The starting design is a 126-residue nanobody directed at a bacterial transposase.

Target sequence: MALIVYNRENSRPQEVTYKGKRTINLDSRGTVYLSKTMSIELGILGGGRVNFAHDDETGDWYICRADNSEGFIVWKDKRCARFSAGFIVQRLMRQAKVERKSVQFMMARMPVEIGGVAYYKILLSNPILR

Starting design: EVQLLESGGGEVQPGGSLRLSCAASGFTISNYRLSWYRQAPGKQREWVSTIKVRGSTEYAESVKGRFTISRDNAKNTLYLQMSSLRAEDTAVYYCAASKVLIVFPSGRVRSSVDYWGQGTLVTVKP

Predicted complex (target, then binder):
């Protein structure tokens, strides 16, 4: 685990700007939905690309904005970022031991910044079943 | 300020040995995968060896049995002990620290190298 300090230089210009929860929703069809707040923080609300990141030492998973052609393509949506990532969804649901058709996870409040890129941890230990 | 600084390079005869060091400052290496890469003149940078957080090691086939990677978290330093050196080992050697693996839609993974060293030249005379 690396300790990374989130400071104002790495944060969005804001006072009290985000009132919604930071969540990721997965369904068994392989669709990923990021809450509006999470989509805004990643800068992908109007589309773009994302990558997942995995720390195979701790088992932690993260999502980050991708600026390369090899990332997951985010669908244009005015409400939230949405994209298909079937094998990732399957792996995350298996790791979290979720057998339901869908699941929600909270995202970490503070991102980890690595190489100038913000990585948001998916809190897999506390699945929210609806 | 984050820095990785290699040292220990130089000229050596075939069959000789060198020990490279890579000192980290501005961050602690204890939670990072640490790797050595090398780049020979006119060639692409190639992976040499990795030591993981818990100490397991991996080596490129071309160096297996001749090179030993190690880390000293208390000294915040990565090492590469090179022995039985050959002319083809001539290259600039770089250390790298990586925290996560980027996972792509194809299923391919790539280390997210967070920090690169500046390099140290190793020359093995013909």
């Amino acid at each position: 685990m690396a300790l990374i300090v989130y400071n104002r230089e790495n944060s969005r210009p804001q006072e009290v700007t985000y009132k919604g929860k930071r969540t990721i929703n997965l369904d068994s069809r392989g669709t990923v939905y990021l809450s509006k707040t999470m989509s805004i923080e990643l800068g992908i609300l109007g589309g773009g690309r994302v990558n997942f990141a995995h720390d195979d030492e701790t088992g932690d998973w993260y999502i980050c904005r991708a600026d390369n052609s090899e990332g997951f393509i985010v669908w244009k949506d005015k409400r939230c970022a949405r994209f298909s990532a079937g094998f990732i969804v399957q792996r995350l649901m298996r790791q979290a031991k979720v057998e339901r058709k869908s699941v929600q996870f909270m995202m970490a409040r503070m991102p980890v910044e690595i190489g100038g890129v913000a990585y948001y941890k998916i809190l897999l230990s506390n699945p929210i079943l609806r | 300020e984050v820095q990785l600084l290699e040292s220990g390079g130089g000229e050596v005869q075939p069959g000789g040995s060198l020990r490279l060091s890579c000192a980290a400052s501005g961050f602690t290496i204890s939670n990072y995968r640490l790797s050595w890469y090398r780049q020979a003149p006119g060639k692409q940078r190639e992976w040499v060896s990795t030591i993981k957080v818990r100490g397991s090691t991996e080596y490129a086939e071309s160096v297996k049995g001749r090179f030993t990677i190690s880390r000293d978290n208390a000294k915040n330093t990565l090492y590469l002990q090179m022995s039985s050196l050959r002319a083809e080992d001539t290259a600039v050697y770089y250390c790298a620290a990586s925290k996560v693996l980027i996972v792509f839609p194809s299923g391919r993974v790539r280390s997210s190298v967070d920090y690169w060293g500046q390099g140290t030249l190793v020359t093995v005379k013909p």

Every structure and every effect on binding here is a computed estimate, presumably reasonable but never measured. Numbering runs sequentially along each chain and follows no antibody scheme.

The binder's CDR3 lies along a target strand, with Leu101 and Val103 making backbone hydrogen bonds to target His54 and Phe52. Binder Val100 rests against target Ala53, Tyr62, Ile114 and Tyr119, and binder Pro105 against the target loop from Glu70 to Phe72. The target's acidic Asp55, Asp56 and Glu57 meet binder Lys99, Arg33 and Val53, respectively. Each step alters the working design, meaning the best one so far.

## Step 1: Positions 31 and 111

Problem: Tell me what N31T with S111P does to affinity for the target.

Solution: The pair raises predicted affinity, and both substitutions enter the working design. Neither position holds a steady target contact before or after, so direct contacts do not explain the gain. Proline may stiffen CDR3, but its effect is not tested separately.

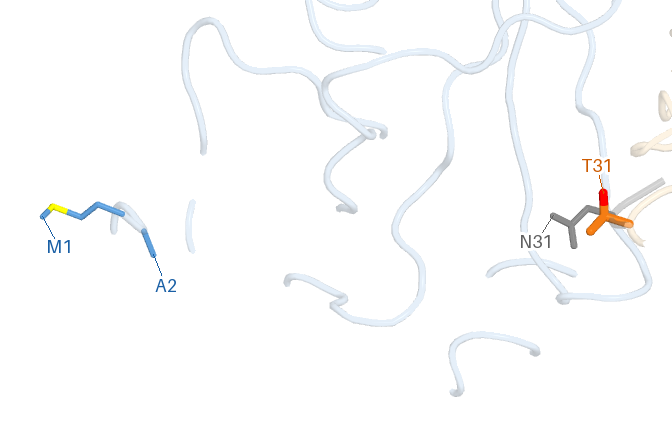
N31T, with the old side chain in gray, the new one in orange, and target Met1 and Ala2 in blue. Dashes in these pictures mark polar contacts in a single prediction; some don't hold up in repeat predictions, and the text doesn't count them.

## Step 2: Positions 100 and 112

Problem: Does V100L with S112Y sacrifice binding strength?

Solution: No, predicted strength is preserved, and the working design stays as it is. Leu100 keeps most of valine's neighbors, losing target His54. Tyr112 trades serine's hydrogen bond to target Tyr119 for contact with target Ile114. Position 100 seems to have room for a slightly larger aliphatic group.

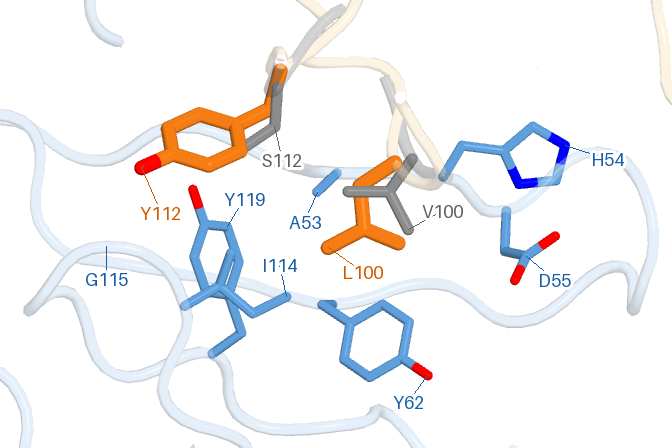
V100L and S112Y near target Ala53, Tyr62, Ile114 and Tyr119, with the old binder laid onto the new pose.

## Step 3: Positions 54 and 101

Problem: The variant with R54Y and L101H binds about as well as the working design. True or false?

Solution: False; it is predicted to bind worse and is set aside. Binder Tyr54 lies against target Glu57 and bonds to it through the backbone, but arginine's salt bridge is gone. His101 keeps the backbone bond to target His54. Either substitution could be responsible.

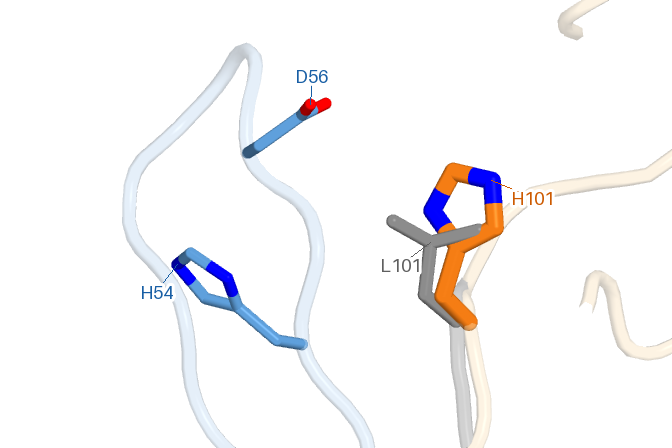
L101H with target His54 and Asp56.

## Step 4: Positions 100 and 101

Problem: Should we expect V100L with L101I to leave binding intact, or change it?

Solution: Expect it to stay intact; neither substitution is adopted. Leu100 again covers nearly the same patch as valine, and Ile101 retains the bond to target His54. That bond joins two backbones, which may be why a similar side chain serves equally well.

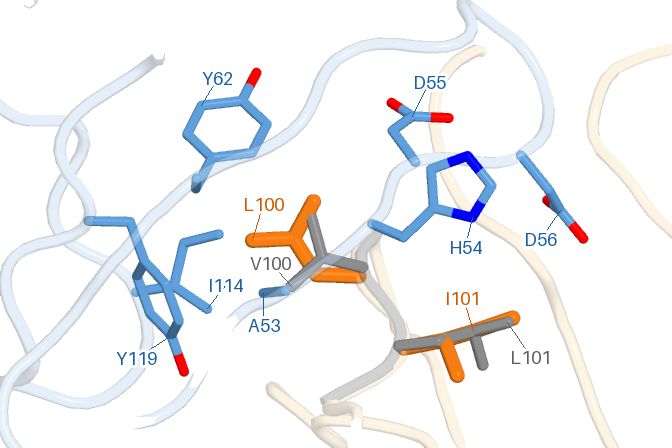
V100L and L101I with target Ala53 through Asp56, Tyr62, Ile114 and Tyr119.

## Step 5: Positions 33 and 105

Problem: Which direction does binding move with R33I and P105I?

Solution: Downward, in the prediction, so we keep neither. Ile33 only grazes target Asp56, where arginine forms a salt bridge, and binder Lys52 and Arg54 lose their bridges too. Ile105 keeps proline's contacts, adding target Ile73 and a backbone bond to target Glu70. The lost charge pairs plausibly outweigh those additions.

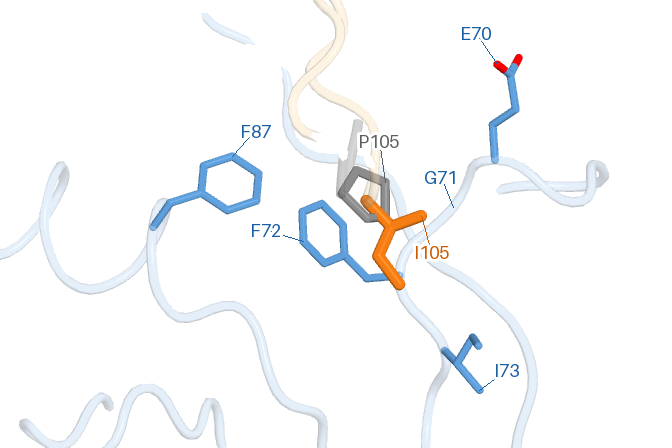
P105I with target Glu70 through Ile73 and Phe87.

## Step 6: Position 114

Problem: What is your best estimate: does D114E strengthen, weaken or preserve binding?

Solution: It preserves binding, by this estimate, and aspartate stays. Binder Asp114 leans on target Ile114, while glutamate hardly reaches it. Both put a negative charge near a nonpolar side chain, so the chemistry changes little.

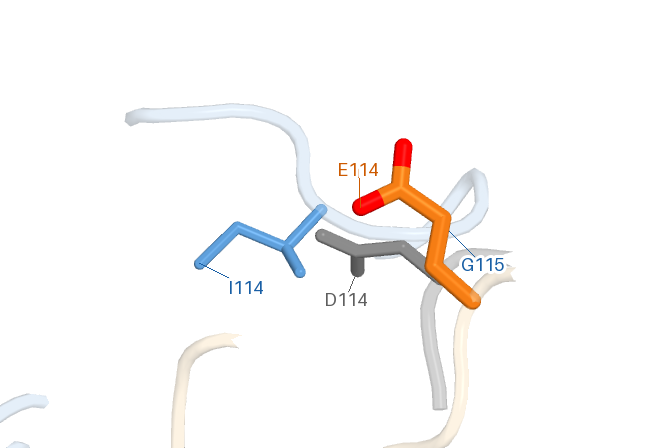
D114E with target Ile114 and Gly115.

## Step 7: Position 105

Problem: Tell me what P105N does to affinity.

Solution: It lowers predicted affinity and is dropped. Asn105 hydrogen-bonds to target Glu70 but gives up proline's contacts with target Gly71 and Phe72. The binder shifts, gaining a salt bridge to target Asp55 while losing one to Asp56 and some packing around its own Val100. Proline's compact, rigid ring probably helps seat the loop.

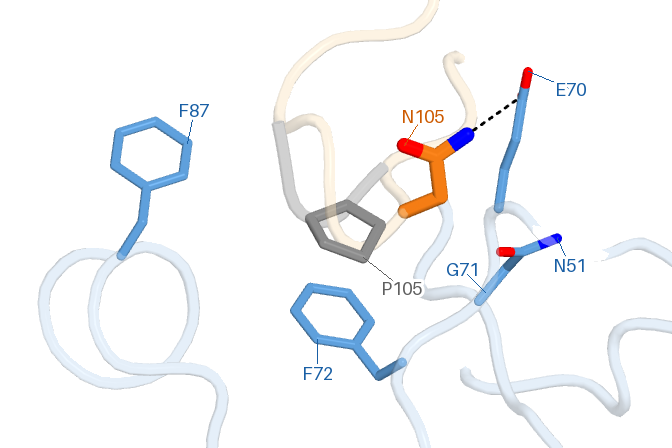
P105N with target Asn51, Glu70, Gly71, Phe72 and Phe87.

## Step 8: Position 33

Problem: Does R33Y sacrifice binding strength?

Solution: Yes, modelled strength is sacrificed, so Arg33 remains. Tyrosine still touches target Asp56 and hydrogen-bonds to its backbone, but it cannot form arginine's salt bridge. Because this substitution comes alone, we have good reason to suspect that the positive charge matters.

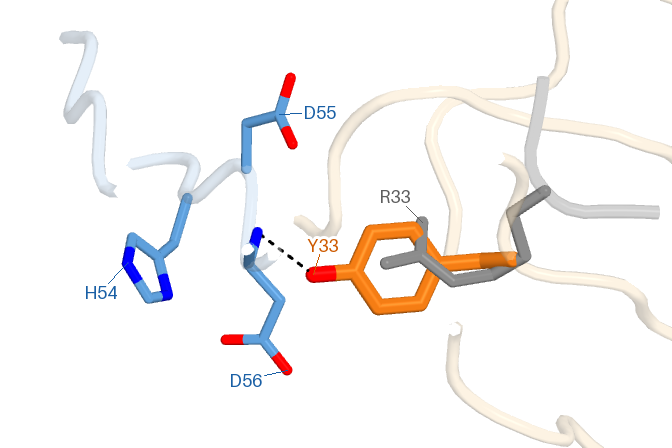
R33Y with target His54, Asp55 and Asp56.

## Step 9: Position 114

Problem: The D114V variant and the working design bind about equally. True or false?

Solution: False; the variant is predicted to bind better and becomes the working design. The residue's contact moves from target Ile114 to Gly115. Elsewhere, CDR2 gains backbone hydrogen bonds to target Glu57, while binder Arg54 loses its salt bridge and Val100 some contacts. Since glutamate brings no gain here, shedding negative charge against this acidic target may be what helps.

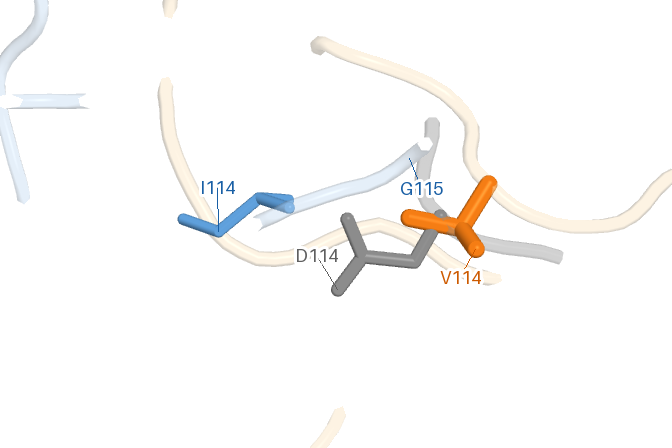
D114V with target Ile114 and Gly115.

## Step 10: Positions 99 and 104

Problem: Should we expect K99R with F104I to leave binding intact, or change it?

Solution: Expect a change for the worse; the pair is not kept. Arg99 touches target Ile114, as lysine now does. Ile104 holds on to target Glu70 but loses phenylalanine's contact with target Asn51. The broad ring may span the two better, although K99R could share the blame.

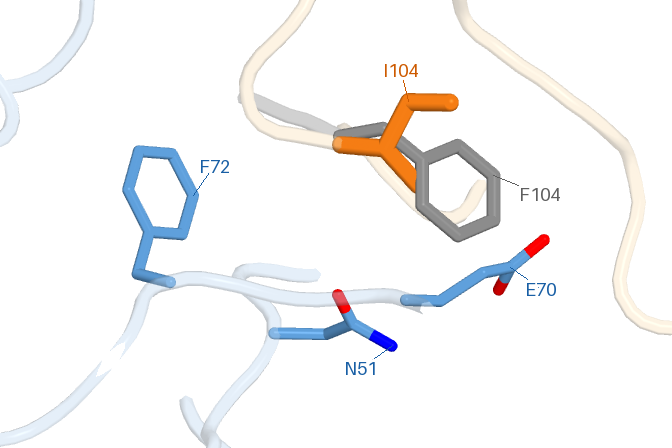
F104I with target Asn51, Glu70 and Phe72.

## Step 11: Positions 102 and 107

Problem: Which direction does binding move with I102P and G107V?

Solution: Steeply downward, as computed, and both are discarded. Pro102 exchanges isoleucine's packing against target Asn51 and Tyr119 for a backbone bond to target His54. Val107 loses glycine's faint contact with target Phe87. The pose moves, and salt bridges to target Asp56 give way to others at Asp55 and Glu57. Adding proline and removing glycine both restrict a backbone, so the loop may no longer fit as before.

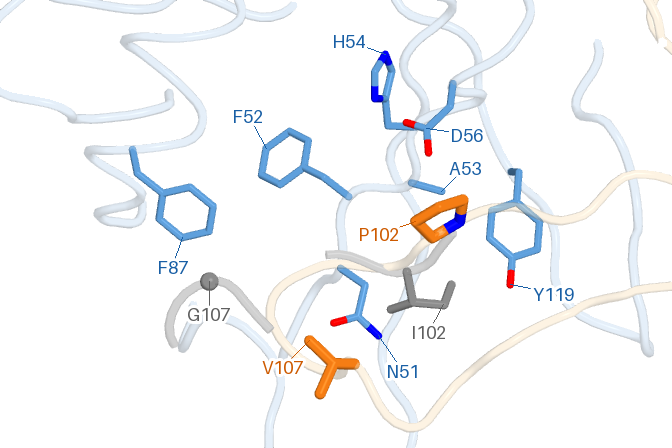
I102P and G107V with target Asn51 through His54, Phe87 and Tyr119.

## Step 12: Positions 33 and 105

Problem: Would you estimate that R33Y with P105S strengthens, weakens or preserves binding?

Solution: It weakens binding greatly, by this estimate, and the working design stands. Tyr33 touches target Glu57 in place of bridging to Asp56. Ser105 leaves the target's Glu70 loop to hydrogen-bond with Asn51, and other CDR3 contacts fall away. R33Y alone costs less in step 8, on an earlier design, suggesting that losing proline adds to the damage.

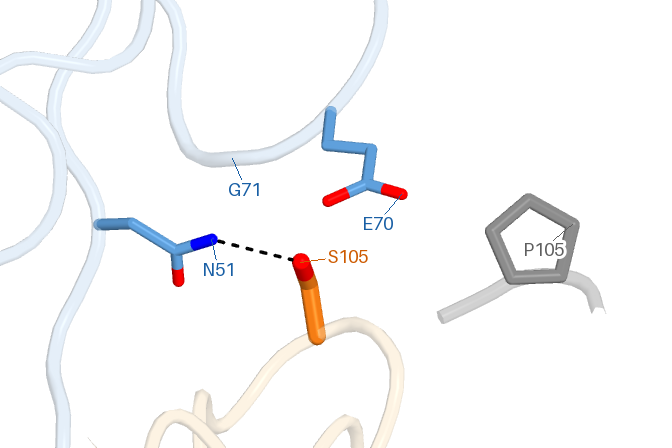
P105S near target Asn51, Glu70 and Gly71, with the old binder laid onto the new pose.

## Step 13: Positions 53 and 114

Problem: Tell me what V53S with V114Y does to affinity.

Solution: Computed affinity falls, so both valines stay. Binder Ser53 keeps the backbone bond to target Glu57 and replaces valine's packing with another hydrogen bond. Binder Tyr114 meets target Ile114 instead of Gly115. Lost packing at 53 or added bulk at 114 could explain the decline.

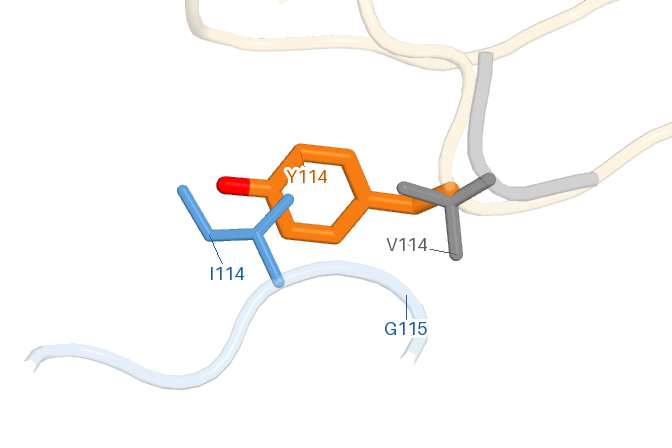
V114Y with target Ile114 and Gly115.

## Step 14: Positions 53 and 112

Problem: Does V53K with S112N sacrifice binding strength?

Solution: No, predicted strength improves, and both join the working design. Binder Lys53 preserves valine's contacts with target Glu57 and adds a salt bridge to target Asp55. Asn112 gives up serine's hydrogen bond, merely brushing target Tyr119 and Ile114, while binder Val100 regains target His54. The new charge pair is an appealing explanation, but no variant isolates it.

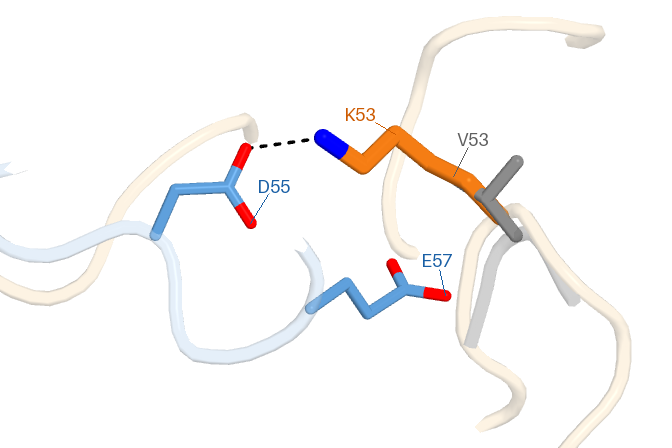
V53K with target Asp55 and Glu57.

## Step 15: Positions 101 and 104

Problem: The variant with L101R and F104V binds about as well as the working design. True or false?

Solution: False; its modelled binding is worse, and we leave it behind. Arg101 keeps the backbone bond to target His54 and turns leucine's contact with target Asp56 into a salt bridge. Val104, however, loses target Asn51. This echoes step 10 and hints that the aromatic ring matters, though position 104 never changes alone.

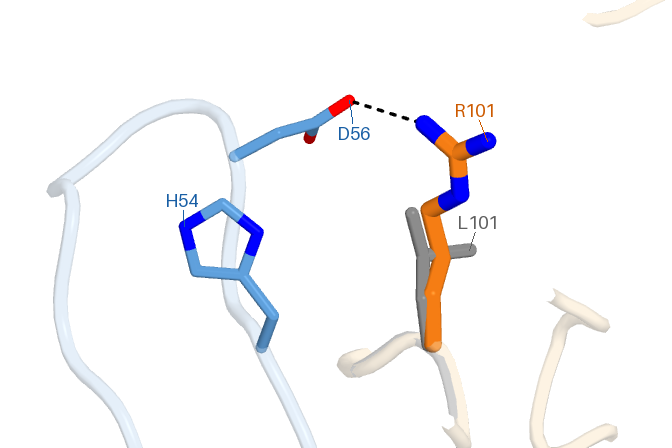
L101R with target His54 and Asp56.

## Step 16: Position 52

Problem: Should we expect K52Y to leave binding intact, or change it?

Solution: Expect a large change for the worse; lysine stays. Binder Lys52 forms a salt bridge with target Asp56 and lies against Glu57, whereas tyrosine scarcely meets either. Nearby binder Arg54 also loses contacts with target Glu57. The lysine appears to anchor CDR2 on the acidic loop.

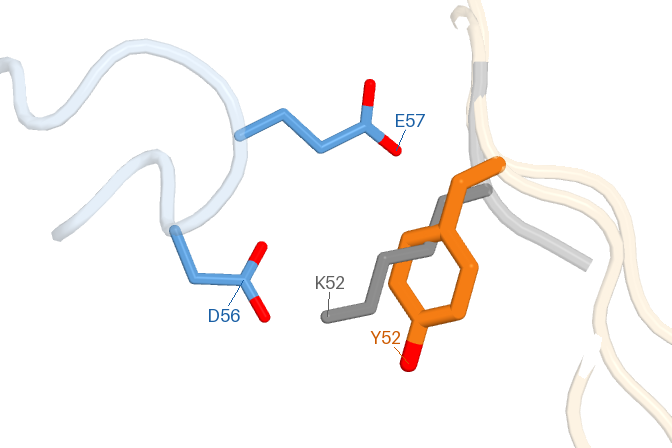
K52Y with target Asp56 and Glu57.

## Step 17: Positions 100 and 114

Problem: Which direction does binding move with V100Q and V114H?

Solution: Sharply downward, in the prediction, and neither is carried forward. Gln100 stays beside the target strand but loses target Tyr62, Ile114 and Tyr119. Binder His114 contacts target Ile114 instead of Gly115. A polar amide probably suits this hydrophobic patch less well than valine or leucine, though histidine may contribute to the loss.

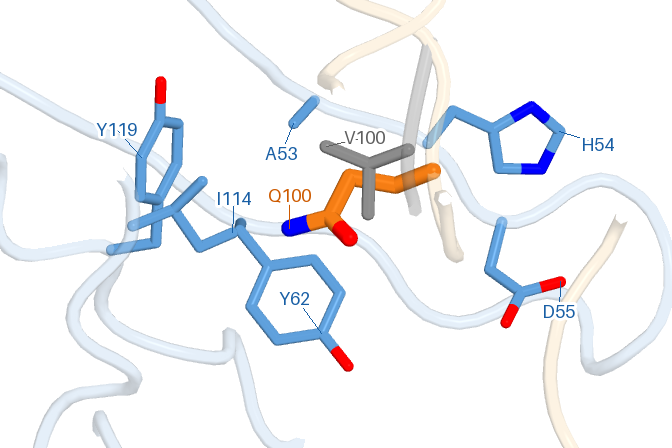
V100Q with target Ala53 through Asp55, Tyr62, Ile114 and Tyr119.

## Step 18: Position 54

Problem: What is your best estimate: does R54S strengthen, weaken or preserve binding?

Solution: It preserves binding, by this estimate, and the working design keeps arginine. Both residues hydrogen-bond to target Glu57 through backbone and side chain. Binder Arg54 has no salt bridge in this design, which may be why a small polar residue can stand in.

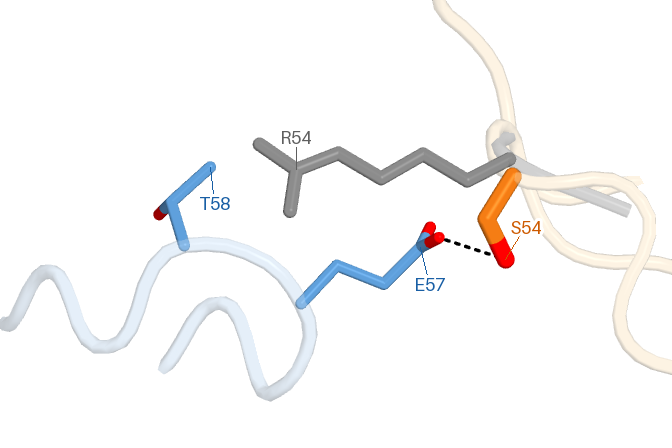
R54S with target Glu57 and Thr58.

## What the predictions favor

The best design overall carries N31T, V53K, S111P, S112N and D114V. It is predicted to bind far better than the start, and its interface is modelled with confidence.

Final design: EVQLLESGGGEVQPGGSLRLSCAASGFTISTYRLSWYRQAPGKQREWVSTIKKRGSTEYAESVKGRFTISRDNAKNTLYLQMSSLRAEDTAVYYCAASKVLIVFPSGRVRPNVVYWGQGTLVTVKP

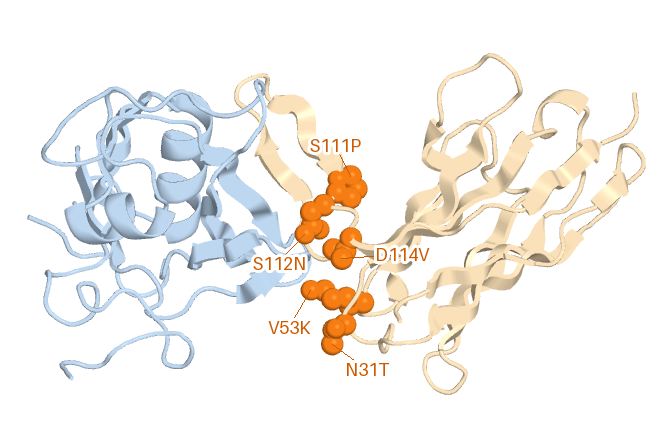
The whole final complex, with the target in pale blue, the binder in pale orange, and side chains that differ from the start as orange spheres.

The predictions favor positive side chains facing the target's acidic stretch: binder Arg33 and Lys52 against target Asp56 and, less certainly, binder Lys53 against target Asp55. Placement seems to count, since the charge at binder position 54 is dispensable in the final design and an extra salt bridge from 101 does not rescue its variant.

They also favor a largely nonpolar CDR3 whose backbone pairs with the target strand at binder positions 101 and 103. Position 100 suits valine or leucine, Val103 sits against target Trp61, Phe87 and Ile88, and position 105 prefers proline. Binder Ile102 and Phe104 look worth keeping, on the evidence of paired substitutions. At binder position 114, small, neutral valine is favored over an acid.

The changes to avoid, by these predictions, are removing the charge at binder position 33 or 52, replacing Pro105 and, more tentatively, making position 100 polar, shrinking Phe104, or constraining the backbone at 102 and 107.